The binder covered a patch on the FeoA-like domain-containing ferrous iron transporter protein of Tissierellia, where helices bearing leucine, isoleucine and methionine side chains lay beside an exposed β-strand edge. The binder was a nanobody, numbered here sequentially along its chain, as is the target. Every structure and every effect on binding described below was computed, not measured.

Target sequence: MNLALVPLNEDFEIIKIKSIKDDAQKKLLNNMGFVEGALVSVVSESHGNLIVKIKGSRVAIGKDIAMRIMVNHI

Starting nanobody: QLQLVESGGGLVQAGGSLRLSCTASGRTYWMGWFRQGPGKEREFVALISRSGGITYYADSVKGRFTISRDNAKNTLYLQMNSLKSEDTAVYYCAASNIDNEFIIPLDYWGKGTRVTVSS

In the starting model, the backbones of binder Phe102, Ile104 and Leu106 formed hydrogen bonds with target Gly62, Ala60 and Arg58, respectively. Binder Ile98, Asn100, Ile103 and Pro105 faced the helices, while Phe34, Phe44 and Tyr56 of the binder rested on the strands. Each step introduced mutations into the best design so far, called the reference.

The first step put lysine in place of Phe102 and valine in place of Ile103, and predicted binding improved. Lys102 kept the backbone hydrogen bond to target Gly62, added packing against Gln25, Asp64 and Ile65, and formed a salt bridge with Asp64. The smaller Val103 lost target Ile65 but still met Gln25, Leu28, Leu29 and Ile61. Either mutation could have supplied the gain, and both were carried forward.

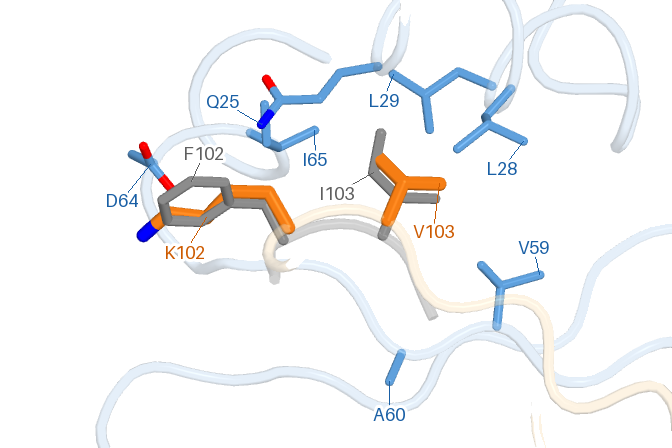
Lysine in place of Phe102 and valine in place of Ile103, with old side chains gray, new ones orange, and target residues including Gln25, Leu28 and Asp64 blue. Only one of the repeated predictions is pictured each time, with dashes for its possible hydrogen bonds; the text counts only contacts that most of the models share.

With alanine in place of Asn100 and phenylalanine in place of Lys102, computed affinity declined sharply from the reference. The variant could not be placed reliably on the target. It had given up the amide side chain lying on target Leu28 and the charge paired with Asp64, and either loss may have mattered.

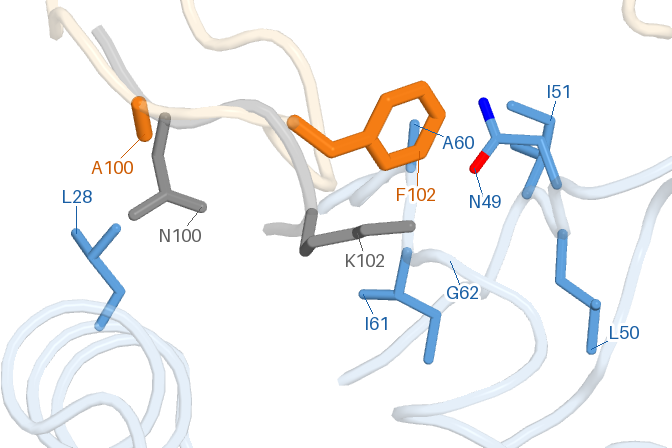
Alanine in place of Asn100 and phenylalanine in place of Lys102, overlaid on the earlier pose with target Leu28, Ile61 and Gly62.

The variant with phenylalanine in place of Tyr56 and valine in place of Ile104 was predicted to be a much weaker binder. In the reference, Tyr56 touched target His47 and Asn49, and Ile104 lay against Ala60. Only a hydroxyl and one carbon were removed, yet no dependable model of the complex emerged to show which counted.

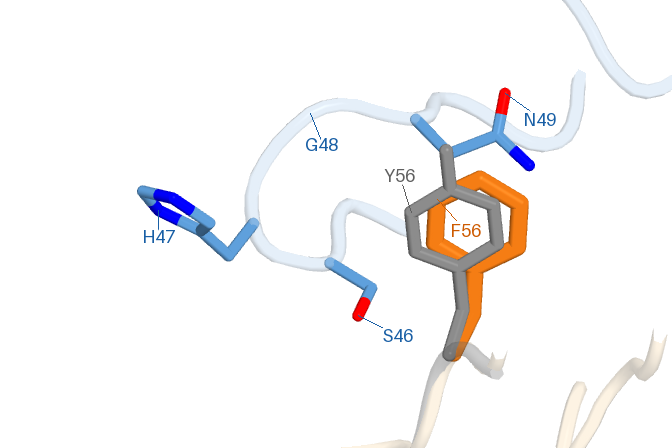
Phenylalanine in place of Tyr56, overlaid on the earlier pose beside target His47 and Asn49.

With tyrosine in place of Pro105, the binder was expected to bind far less tightly. Proline had rested on target Met32, and the variant's binding mode was uncertain. Because proline restricts the backbone, it may have aligned its hydrogen-bonding neighbours with the target strand, a job poorly suited to the bulkier, more flexible tyrosine.

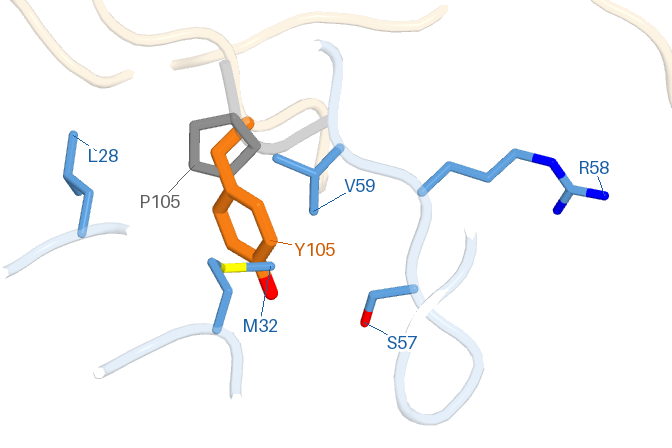
Tyrosine in place of Pro105, overlaid on the earlier pose near target Leu28, Met32 and Val59.

Histidine in place of Asn100 underperformed the reference by a wide margin in predicted binding. Asparagine had lain against target Leu28, and no trustworthy arrangement was found for the variant. This single mutation suggested that the site accommodated a small amide more readily than an imidazole ring.

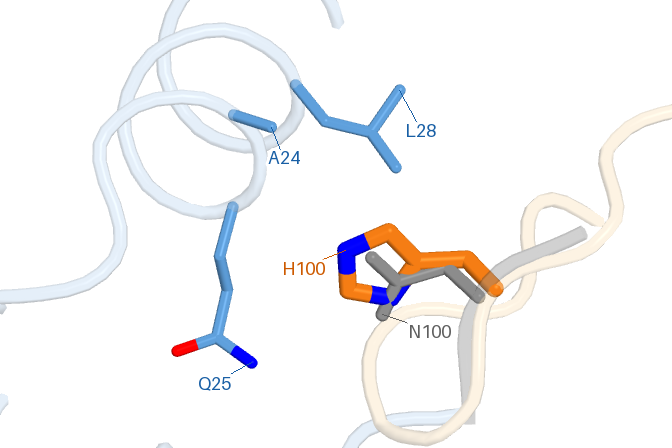
Histidine in place of Asn100, with target Ala24, Gln25 and Leu28.

Valine in place of Ile98, together with glutamine in place of Lys102, appeared to boost modelled binding. Val98 still touched target Leu28. Gln102 gave up the salt bridge to target Asp64 but kept its backbone hydrogen bond and packed against Gln25, Gly62 and Ile65. Binder Tyr57 also lost its backbone hydrogen bond to target Ser46. The salt bridge thus seemed dispensable, although neither mutation could be credited alone. Both entered the reference.

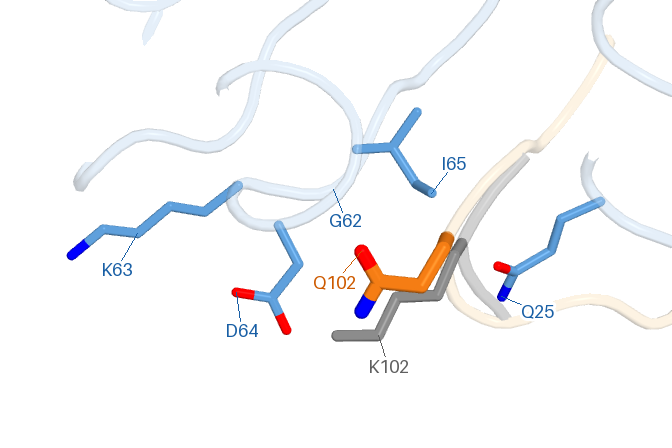
Glutamine in place of Lys102, with target Gln25, Gly62, Asp64 and Ile65.

Predicted binding with leucine in place of Val103 worsened greatly. In the current reference, valine touched target Gln25, Leu28, Leu29 and Ile65, and leucine reached Met32 and Ile61 as well. Binder Tyr56 gained a hydrogen bond to target Asn49, while binder Gln102 lost its packing on target Gln25. Wider contact did not mean a better fit: the longer side chain, branching farther from the backbone, may have displaced the loop.

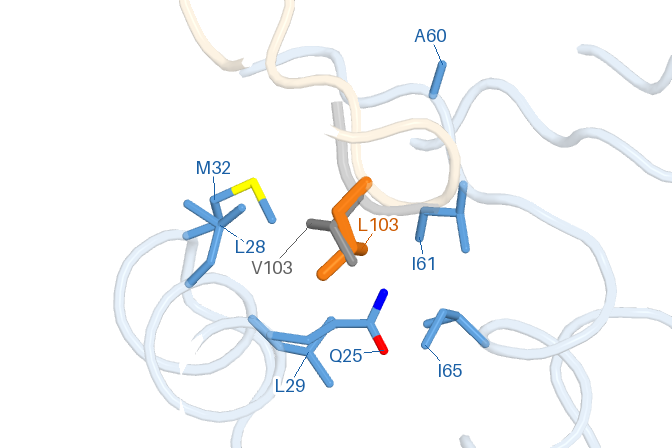
Leucine in place of Val103, among target Gln25, Leu28, Leu29, Met32, Ile61 and Ile65.

Glutamine in place of Ile104 and serine in place of Asp107 brought a steep decline in computed affinity. Gln104 kept both the backbone bond and the packing with target Ala60. Asp107 had only grazed target Met32 and Ser57, and serine made no lasting contact. Elsewhere, binder Tyr57 regained its bond to target Ser46 and binder Leu106 packed against target Arg58, but Val103 lost target Ile65. Removing a hydrophobic, strand-favoring residue at 104 was one plausible cause.

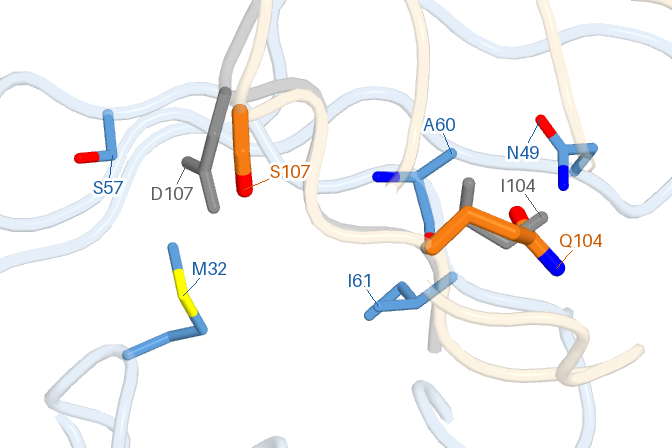
Glutamine in place of Ile104 and serine in place of Asp107, with target Met32, Ser57 and Ala60.

The variant with threonine in place of Val103 and alanine in place of Pro105 was a far weaker binder in the prediction, and its position on the target was unresolved. Threonine has nearly the shape of valine but would bring a hydroxyl toward target Leu28 and Leu29. Alanine would loosen the backbone and offer target Met32 less surface. The two effects could not be separated.

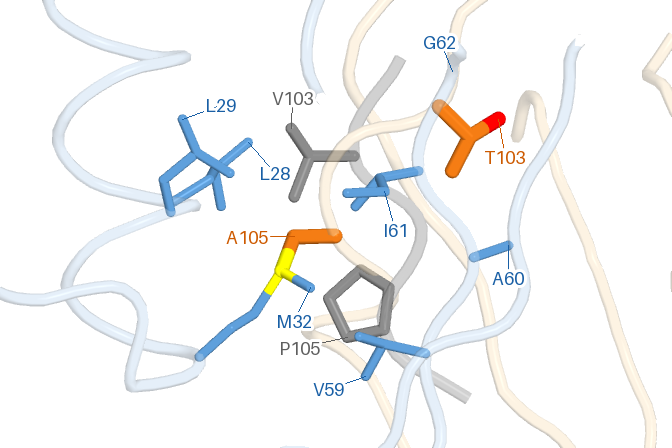
Threonine in place of Val103 and alanine in place of Pro105, with target Leu28, Leu29 and Met32.

With alanine in place of Asn100 and valine in place of Ile104, the binder was expected to bind much less tightly. Ala100 scarcely reached target Leu28, whereas Val104 preserved the contacts with Ala60. Binder Val103 lost target Gln25, and binder Arg42 gained packing on target Arg58. Thinner coverage of the helix offered a possible explanation, though the valine may also have contributed.

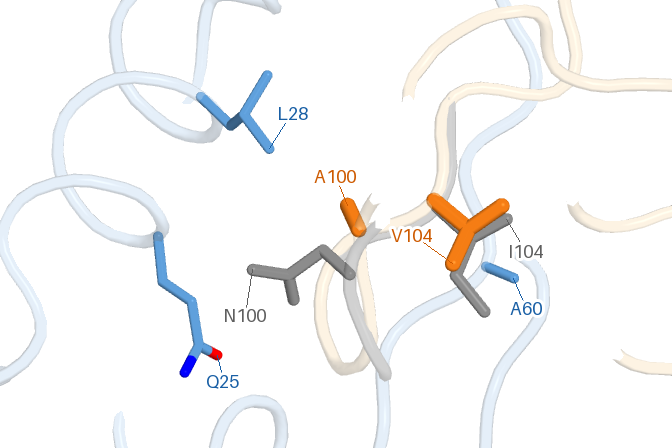
Alanine in place of Asn100 and valine in place of Ile104, with target Gln25, Leu28 and Ala60.

The next step, asparagine in place of Val103 and threonine in place of Pro105, fell far short of the reference in predicted binding. No reliable complex was obtained. Both original side chains had met nonpolar target residues, including Leu29 and Met32, where polar replacements would probably shed water without finding good hydrogen-bond partners.

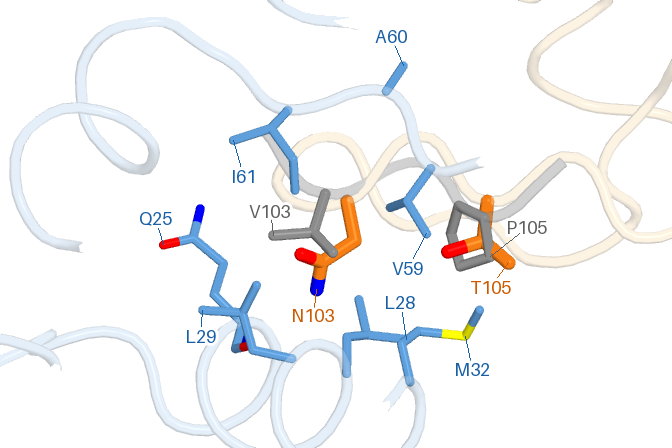
Asparagine in place of Val103 and threonine in place of Pro105, overlaid on the earlier pose with target Leu28, Leu29 and Met32.

In the calculation, arginine in place of Tyr56 appeared to strengthen binding. Arginine packed against target Asn49, as tyrosine had, with no new hydrogen bond or salt bridge. The gain belonged to this mutation alone, but the contacts did not explain it. Arg56 became part of the reference.

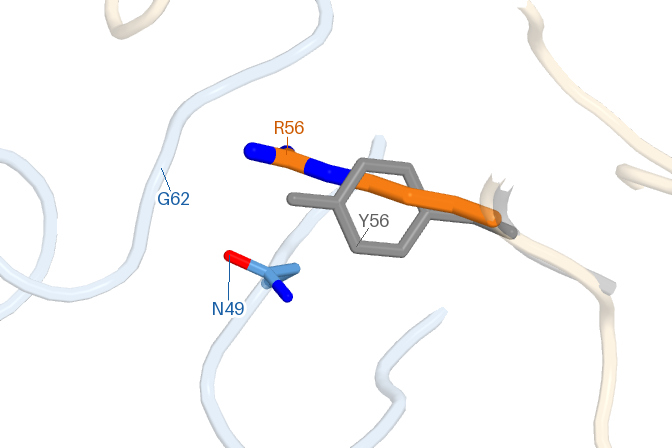
Arginine in place of Tyr56, with target Asn49 and Gly62.

Modelled binding with tyrosine in place of Arg56 and arginine in place of Gln102 worsened markedly. Tyr56 still met target Asn49. Arg102 kept the backbone bond and the contact with target Gln25 and formed a salt bridge with Asp64, but stopped packing on Gly62 and Ile65. Binder Val103 also lost target Ile65, while binder Tyr57 and Lys62 gained hydrogen bonds to target Ser46 and His47. Undoing the previous gain presumably cost something, and uncovering Ile65 may have added to the loss.

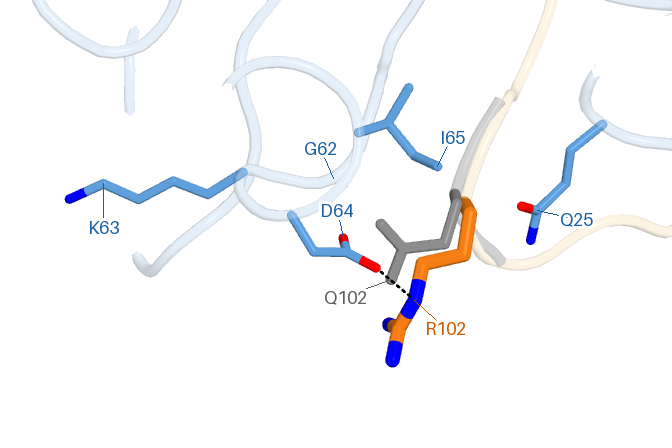
Arginine in place of Gln102, with target Gln25, Gly62, Asp64 and Ile65.

Threonine in place of Ile104 produced a large decline in predicted affinity. The backbone hydrogen bond and packing with target Ala60 both remained, so the contacts gave no reason. Since both residues branch at the β-carbon, the result pointed to the size or hydrophobicity of isoleucine as important.

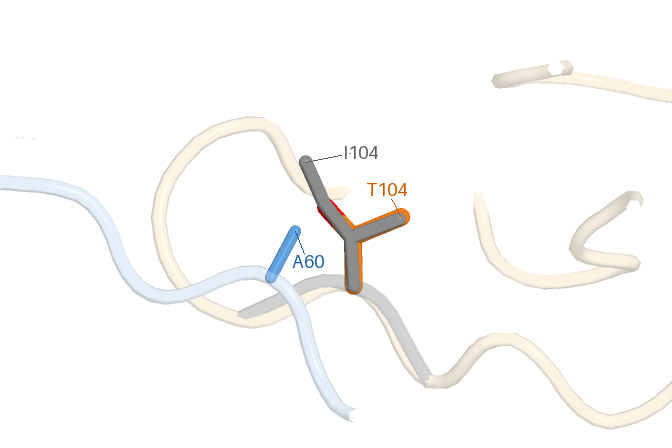
Threonine in place of Ile104, beside target Ala60.

The variant with tyrosine in place of Arg56 and serine in place of Pro105 was computed to be a much weaker binder. Its placement was too uncertain to tell whether the contacts with target Asn49 and Met32 survived. The result was consistent with a need for proline, but the favorable arginine had been removed at the same time.

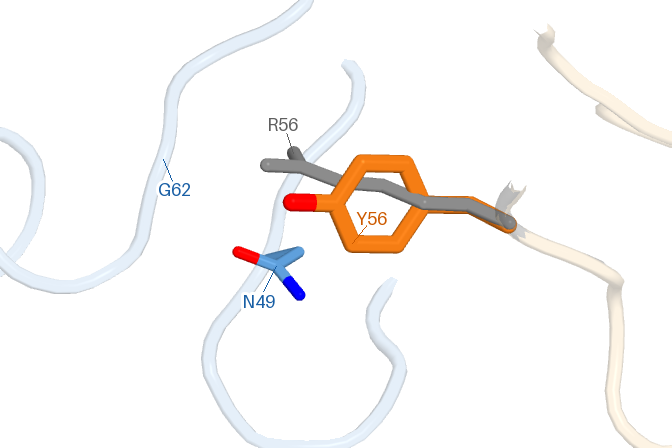
Tyrosine in place of Arg56, overlaid on the earlier pose with target Asn49 and Gly62.

With proline in place of Arg56, the binder was expected to bind far less tightly. Arginine had packed against target Asn49, which proline only brushed. Its short ring probably lacked the necessary reach and may also have distorted the local backbone.

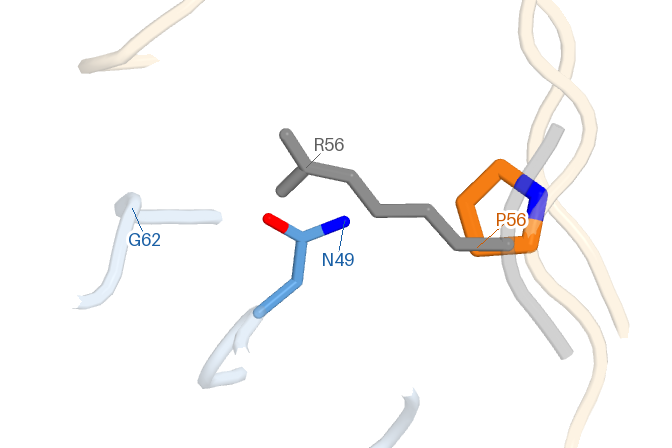
Proline in place of Arg56, with target Asn49 and Gly62.

Isoleucine in place of Arg56, combined with tryptophan in place of Val103, greatly underperformed the reference in the prediction. No convincing binding mode was found. An indole was probably too large for the space valine occupied among target Leu28, Leu29 and Ile65, although losing the arginine beside target Asn49 could also have hurt.

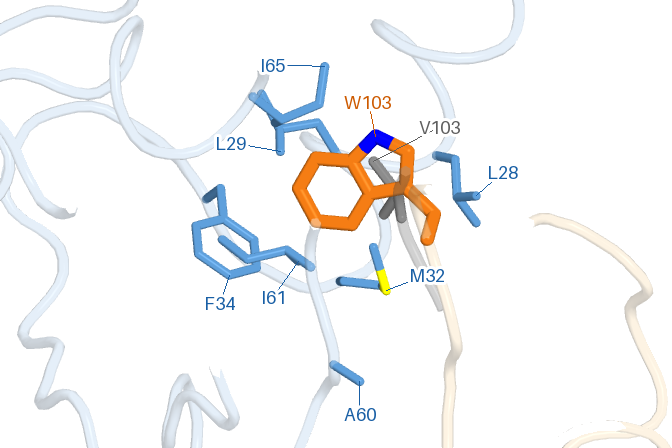
Tryptophan in place of Val103, among target Leu28, Leu29, Met32, Ile61 and Ile65.

Valine in place of Ile104 and tyrosine in place of Asp107 appeared to compromise computed binding. Val104 retained the contacts with target Ala60. Tyr107 merely skimmed target Met32 and lost the faint contact that aspartate had made with Ser57. The decline was milder than in the other steps containing Val104, but the partner mutations and references differed, so valine's own share remained unknown.

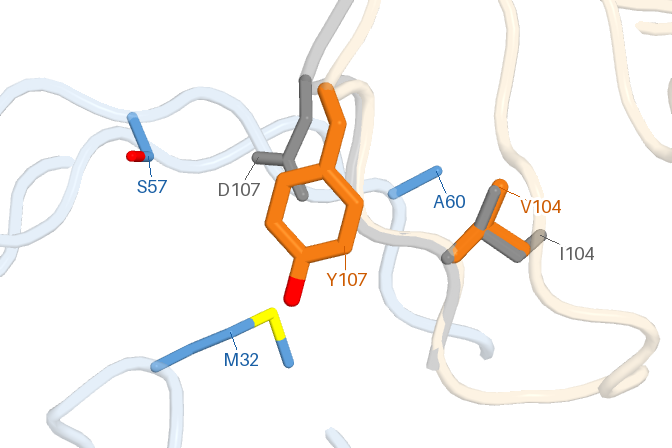
Valine in place of Ile104 and tyrosine in place of Asp107, with target Met32, Ser57 and Ala60.

The best design overall carried arginine in place of Tyr56, valine in place of Ile98, glutamine in place of Phe102 and valine in place of Ile103. It was predicted to bind far better than the starting nanobody, and its interface was modelled with confidence.

Final nanobody: QLQLVESGGGLVQAGGSLRLSCTASGRTYWMGWFRQGPGKEREFVALISRSGGITRYADSVKGRFTISRDNAKNTLYLQMNSLKSEDTAVYYCAASNVDNEQVIPLDYWGKGTRVTVSS

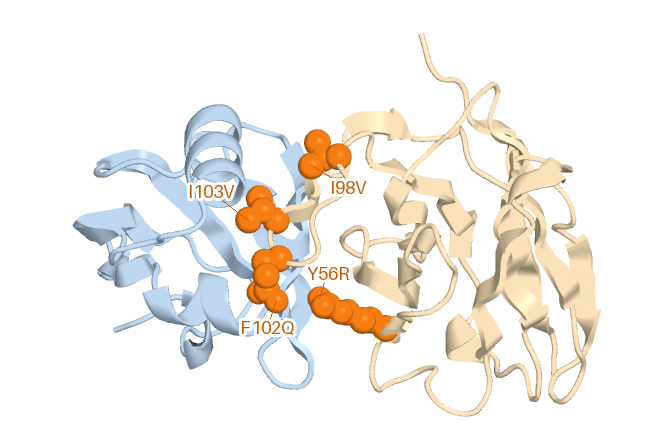
The whole final complex, with the target pale blue, the binder pale orange and the side chains that differ from the start as orange spheres.

Against this target, the predictions favored a loop that paired with the strand edge through the backbones of binder positions 102, 104 and 106 while presenting compact side chains to the helices. The preferred residues were valine at 103 for the hydrophobic patch around target Leu28 and Leu29, isoleucine at 104 over target Ala60, and proline at 105 against target Met32. Binder Val98 and Asn100 covered target Leu28, neutral Gln102 lay along target Gln25 and Ile65, and the long Arg56 reached target Asn49. Binder Phe34, Arg42, Phe44 and Trp109 completed the interface around target Ile51 and Arg58, but were never varied.

The predictions disfavored histidine at 100, leucine at 103, threonine at 104, tyrosine at 105 and proline at 56, each tested alone. Paired mutations argued less directly against alanine at 100, polar or bulky residues at 103, and the other replacements tried at 104 and 105. They gave little reason to pursue a salt bridge to target Asp64 at the expense of packing, and on the whole favored a close fit of the loop over additional contacts.